Mutating a minibinder against a cupin domain-containing protein

Target, a cupin domain-containing protein: MKYPRLYSDEHGESHFEDLEIKYHTVDFAPPAPPLDVFILGSTEQCSILRAKPGWQGEWHSAPFRQLHFYLSGEIEAEVSDGEVRRISAGSIALVEDTSGKGHRSRVVGSSEVIIAVVKLNDLLNLP

Starting minibinder: MDDKRESISDFMKKSVKDPDVKFSPFYLSFPLKDGQFANIFPYEKKGKKKFLVVLVKINKKNQ

Structure prediction before any mutation:
Amino acid sequence: MKYPRLYSDEHGESHFEDLEIKYHTVDFAPPAPPLDVFILGSTEQCSILRAKPGWQGEWHSAPFRQLHFYLSGEIEAEVSDGEVRRISAGSIALVEDTSGKGHRSRVVGSSEVIIAVVKLNDLLNLP
Amino acid sequence: MDDKRESISDFMKKSVKDPDVKFSPFYLSFPLKDGQFANIFPYEKKGKKKFLVVLVKINKKNQ
Repeated sequence: MKYPRLYSDEHGESHFEDLEIKYHTVDFAPPAPPLDVFILGSTEQCSILRAKPGWQGEWHSAPFRQLHFYLSGEIEAEVSDGEVRRISAGSIALVEDTSGKGHRSRVVGSSEVIIAVVKLNDLLNLP
Repeated sequence: MDDKRESISDFMKKSVKDPDVKFSPFYLSFPLKDGQFANIFPYEKKGKKKFLVVLVKINKKNQ
């Protein structure tokens, strides 16, 4: 699974890059078949955000590193290098543009956007 | 050695680098596309409540 990462470069420009999920196979509940899993990170805070149709945000950097799980609707996100992406329900985004010019976004279409936001204190290294 | 028998519990404990950690039996699961889920497992480390974010994919072709 590929997912976008928003980040700032050393000059304060923000960009997207694609990250890839490299799953590990584990026994979850034997004798049931094994599952594929991947550790994204840990958090002390999880929030649910809701944005109504017509919502538009101003340019800002992220206040902290965070994961977004999009649960409904669609947003359009723009980074300062001019790249624009549409992110819809069922998607992940890693938001790490914590300095510099940041990004802006808006709700697309007539459906509300619901996002589960996970604050990242660190990213865990896998063995 | 064969490590394909690693349990989800052992895998998660290694990921937080704490063999004595206890994960809650209750967790949140958010559906994602293509048969994937984001699971959030509560746990405690050094007296702080934390949440481990784990992606899970159900492999329907596992034979």

All structures and binding effects here are computed rather than measured, and they may be mistaken.

1. R5Y replaces a binder loop arginine that only grazes target D27. In the prediction, it appears to boost binding. Y5 rests against target V26, where a ring plausibly offers better nonpolar contact than a flexible, charged chain, although binder E6 and I8 lose their backbone hydrogen bonds to target D27. This design becomes the baseline.

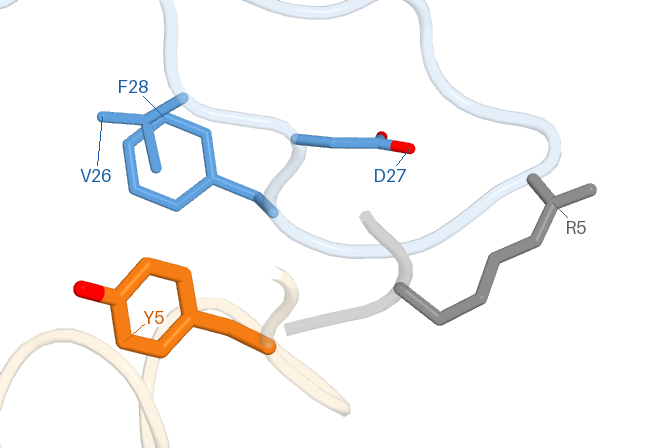
R5Y near target V26, D27 and F28, with the old binder overlaid on the new pose: old side chain gray, new one orange, target residues blue. Here and below, any dashes link polar atoms that lie close in one sampled model; the discussion ignores those that don't recur across predictions.

2. I8L alters a helix residue that touches target F28. Predicted affinity falls below the baseline. L8 adds target V26, V37 and a backbone hydrogen bond to D27, while binder M1, L32 and I40 lose contacts. The local gains do not explain the decline. The baseline stays.

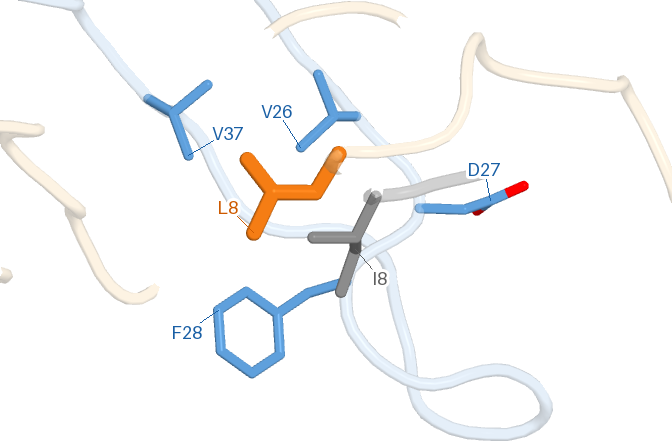
I8L beside target V26, D27, F28 and V37, with the old binder overlaid.

3. M1D, Y5R, F11Y and S15D come together. Binder M1 touches target H24, Y5 meets V26, and in the helix F11 covers target V26, F28 and I39 while S15 meets I39. Modelled engagement of the target is about unchanged. D1, R5 and D15 make no lasting contact, but Y11 lies against target V26, V37 and I39. Gains elsewhere, such as binder I8 reaching target L35, may offset the losses. The mutations are not kept.

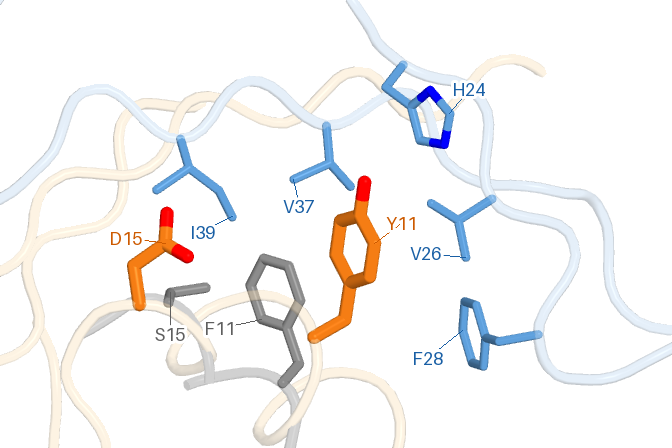
F11Y and S15D with target H24, V26, F28, V37 and I39.

4. Q36Y changes a second-strand glutamine that contacts target M1 and Y23 and hydrogen-bonds to the latter. Applied to the baseline, it is predicted to disfavor binding. Y36 retains both neighbors without the hydrogen bond, and binder K57 loses target Y23. The ring may be awkwardly large here, and it is dropped.

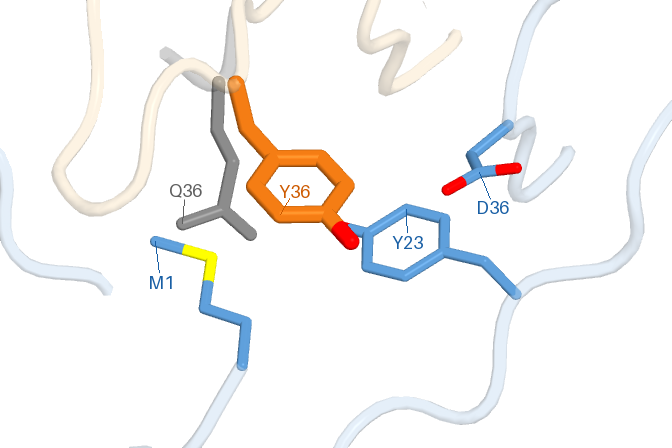
Q36Y with target M1, Y23 and D36.

5. F30E, F51Q, L52I and I58V alter the binder's strands. F30 sits against target I48, L71 and A116; F51 against T43, E44 and C46, with a backbone bond to T43; L52 against G41; and I58 skims L35. The computed effect on engagement is a large reduction, with no reliable pose. Putting a charge into the hydrophobic site of F30 is a plausible cause, though no mutation is isolated. None is kept.

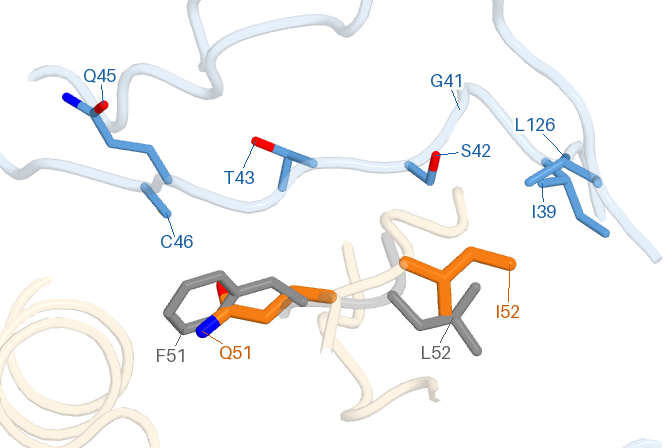
F51Q and L52I among target I39, G41, S42, T43, Q45 and C46.

6. I8L, S15A, F26D and F51S are combined. Binder I8 touches target F28, S15 meets I39, loop residue F26 has no steady partner, and F51 lies along target T43, E44 and C46. The set appears to strengthen predicted binding. L8 contacts target V26 and F28 and bonds to the D27 backbone, while binder Y5 gains target T25 and P34. A15 still meets target I39, D26 remains free, and S51 keeps only the backbone bond to target T43, suggesting the ring is dispensable. Since I8L alone fared worse, its value probably depends on the accompanying changes. All four enter the baseline.

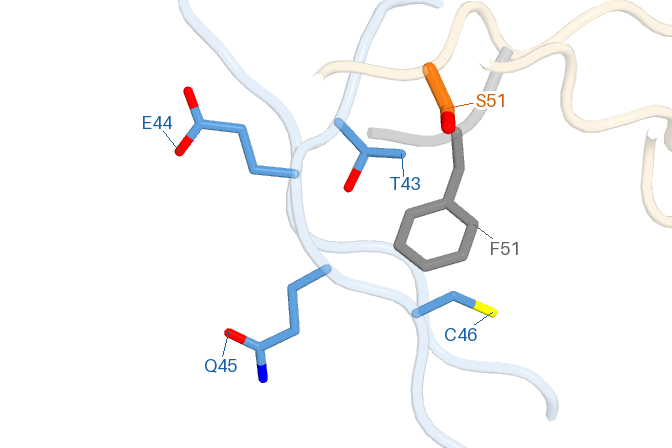
F51S beside target T43, E44, Q45 and C46.

7. F30L, I40R, Y43E and N62S come next. Binder F30 contacts target C46, I48, L71 and A116, and I40 also meets C46; binder Y43 and N62 merely brush target S42 and P33/P34, respectively. Predicted affinity drops sharply, and the complex cannot be placed with confidence. Shrinking F30 while adding a charge nearby may spoil a shared nonpolar patch, but the effects cannot be separated. The baseline holds.

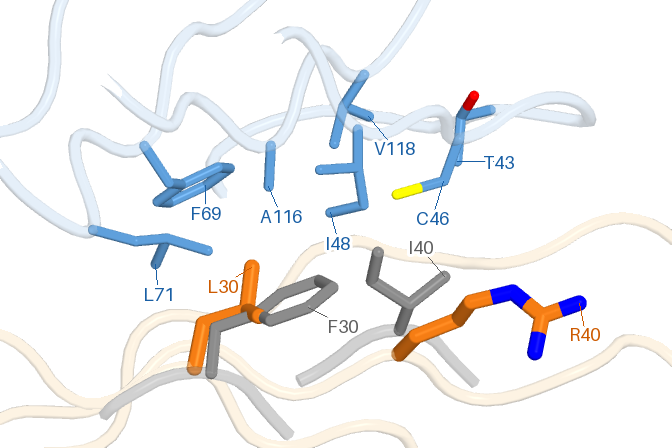
F30L and I40R with target T43, C46, I48, F69, L71, A116 and V118.

8. E6Y and A15E replace a loop glutamate that hydrogen-bonds to target H24 and the D27 backbone, and a helix alanine that touches target I39. Modelled engagement wanes greatly. The pose shifts: Y6 hardly reaches target F28, E15 has no stable contact, and binder Y5 leaves target T25, V26 and P34. Losing the hydrogen bonds of E6 may unseat the loop, though E15 could also contribute. Both are discarded.

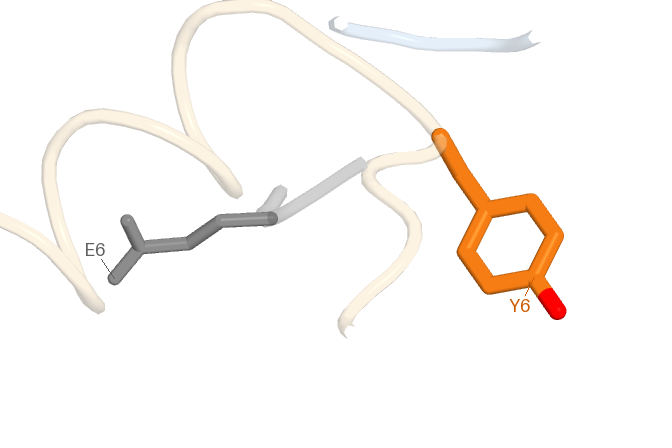
E6Y with the old binder overlaid on the new pose and no target residue near enough to draw.

9. Q36I and I40L both fall in the second strand. Binder Q36 touches target M1 and hydrogen-bonds to Y23, while I40 meets target C46. Applied to the baseline, the pair is predicted to favor binding. I36 and L40 keep target M1 and C46, respectively. Binder K50 gains a salt bridge to target E44, and N59 a backbone bond to target P34. The Y23 hydrogen bond thus seems expendable, and the benefit may come from better seating of the sheet. Both are carried forward.

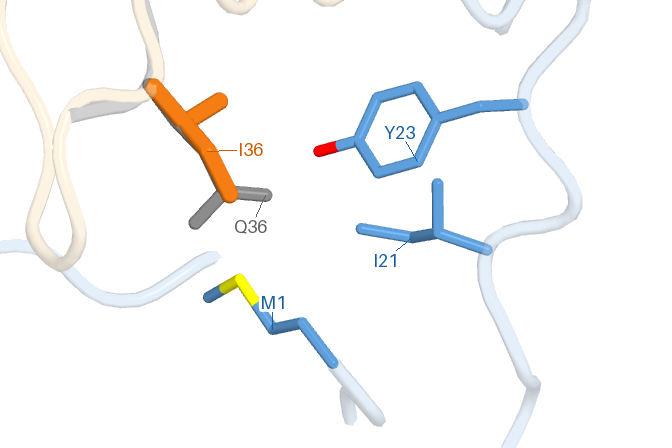
Q36I near target M1, I21 and Y23.

10. L8I and V53A affect the helix and third strand. Binder L8 contacts target V26, F28 and V37 and bonds to the D27 backbone. V53 touches target L40, G41, T43 and F69, with backbone bonds to L40 and G41. Computed engagement is greatly reduced. I8 loses the D27 bond, while A53 keeps its backbone bonds but no longer reaches G41, T43 or F69 with its side chain. Either loss could be responsible, and neither mutation is kept.

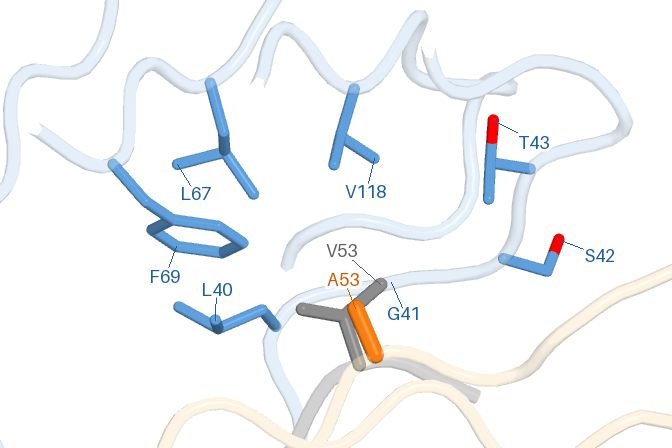
V53A with target L40, G41, S42, T43, L67, F69 and V118.

11. L8Q, F11L, V16I and I36L are tried together. Binder L8 meets target V26, F28 and V37; F11 spans H24, V26, V37 and I39; V16 grazes L124; and I36 touches M1. In the model, they appear to compromise binding. Q8 loses target V37, L11 loses V26 and V37, and I16 makes no steady contact, although L36 adds target Y23. Thinner nonpolar coverage by the helix is a likely reason. The baseline is unchanged.

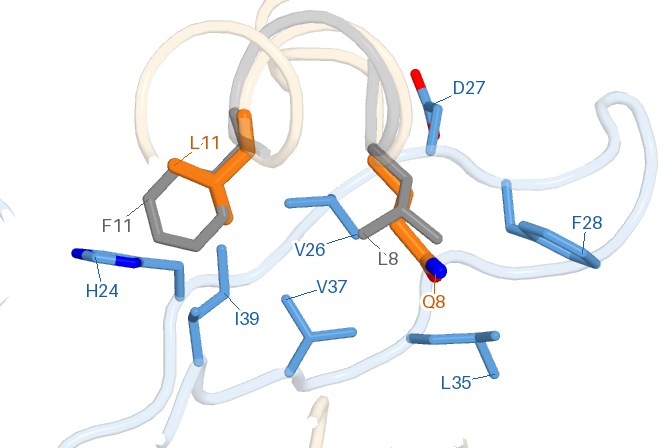
L8Q and F11L against target H24, V26, D27, F28, L35, V37 and I39.

12. K4E, F30L, S51V and L55I form this design. Binder K4 skims target D27, F30 contacts C46, I48, L71 and A116, and S51 bonds to the T43 backbone. L55 nestles among target I21, F38, L40 and I92. Predicted affinity is far below the baseline. L30 touches only target F69 and L71, and I55 only I21 and F69, though its backbone bond to F38 survives. E4 is free, and V51 adds side-chain contact with target T43. Poorer filling of the hydrophobic sites at 30 and 55 probably outweighs that gain. The set is rejected.

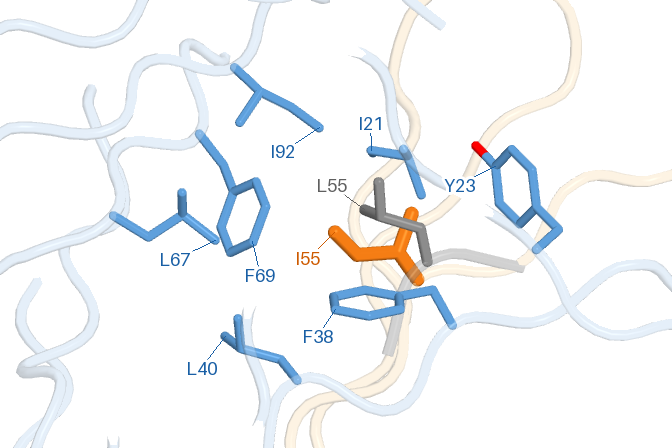
L55I among target I21, Y23, F38, L40, L67, F69 and I92.

13. V53Y changes the third-strand valine lying against target L40, G41, T43 and F69. Modelled engagement falls steeply, and no dependable pose emerges. The ring probably cannot fit where the binder strand pairs with the target backbone. Valine stays.

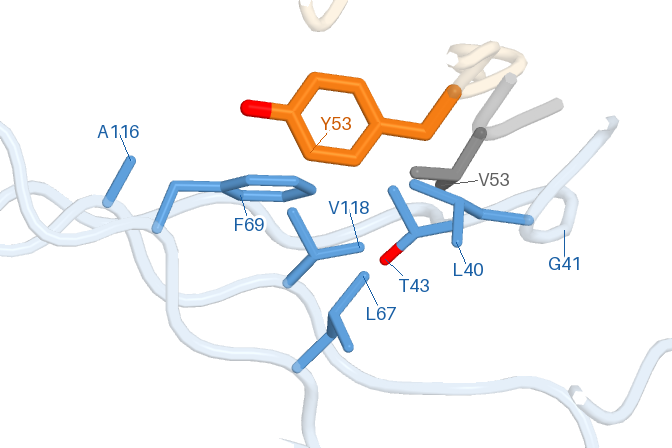
V53Y with target L40, G41, T43, L67, F69, A116 and V118.

14. L8I, now alone, replaces the leucine that meets target V26, F28 and V37 and bonds to the D27 backbone. It is predicted to disfavor binding strongly. I8 retains only target F28, and binder Y5 loses target T25, D27 and P34. Leucine seems to support the neighboring loop in this background, although isoleucine did better in design 2's comparison. This mutation alone could account for design 10's decline. L8 remains.

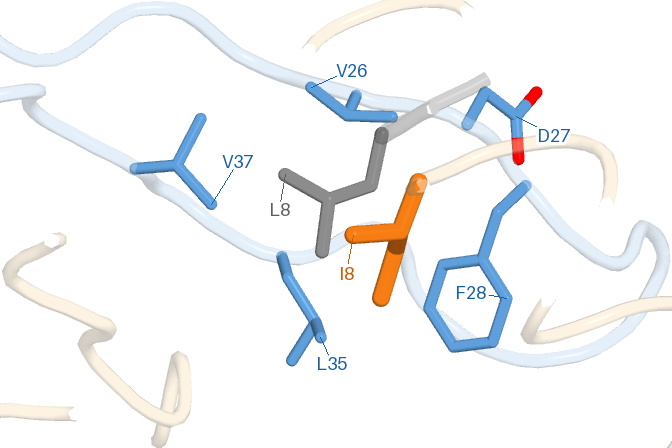
L8I beside target V26, D27, F28, L35 and V37.

15. E6R and L32F alter the loop residue bonded to the target D27 backbone and a first-strand residue touching target F69, G90 and I92. Computed engagement is much reduced. F32 keeps the same partners, but R6 only brushes D27, and binder Y5 loses target T25, V26 and D27. The resemblance to design 8 points toward position 6, without clearing L32F. Neither is kept.

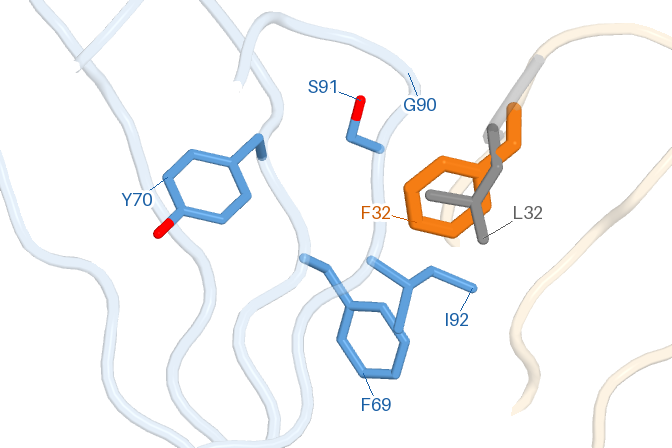
L32F with target F69, Y70, G90, S91 and I92.

16. V53M replaces the valine that touches target L40, G41, T43 and F69. It appears to compromise predicted binding severely. M53 keeps the backbone bonds and adds target S42, L67 and V118, yet binder F30, V54 and N59 lose contacts. As with tyrosine, extra bulk may crowd the site. The baseline stands.

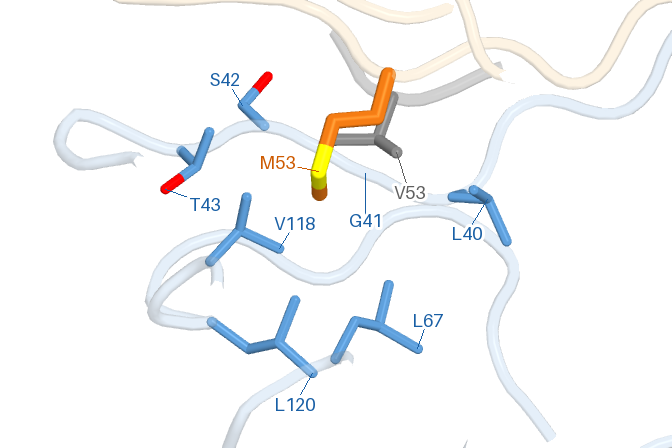
V53M among target L40, G41, S42, T43, L67, V118 and L120.

The best is design 9, with a confidently modelled interface and much better predicted binding than the start. It carries R5Y, I8L, S15A, F26D, Q36I, I40L and F51S.

Final minibinder: MDDKYESLSDFMKKAVKDPDVKFSPDYLSFPLKDGIFANLFPYEKKGKKKSLVVLVKINKKNQ

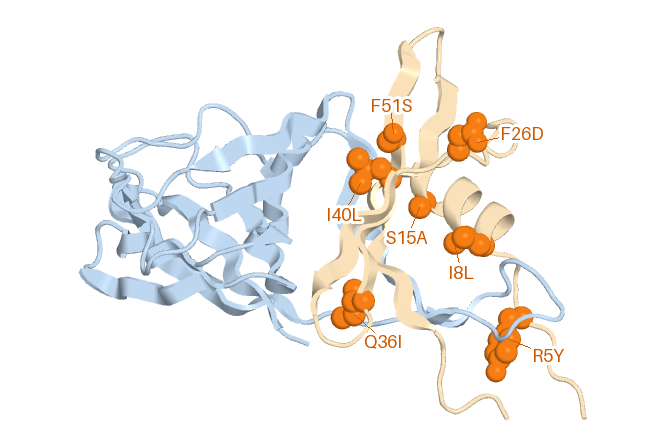
The final complex, target pale blue and binder pale orange, with side chains that differ from the start as orange spheres.

The predictions favor a binder strand, residues 51–57, that pairs backbone to backbone with target D36, F38, L40, G41 and T43. Along it, serine suffices at 51, while 53 needs a compact valine rather than tyrosine or methionine. Binder L55 and F30 fill hydrophobic sites around target I21/L40/I92 and I48/L71/A116, and L32 covers F69 and I92. Designs that replaced these three fared poorly, though always alongside other mutations. Aliphatic residues suit binder positions 36 and 40, whereas tyrosine at 36 is disfavored.

Around target V26, F28, V37 and I39, the models favor an aromatic residue at binder position 11 and, in the final background, leucine at 8. The adjoining loop does best with Y5 and E6 holding it against target D27. Avoid charges in the nonpolar patches and changes that loosen this loop, and do not assume that a side chain with more contacts improves predicted binding.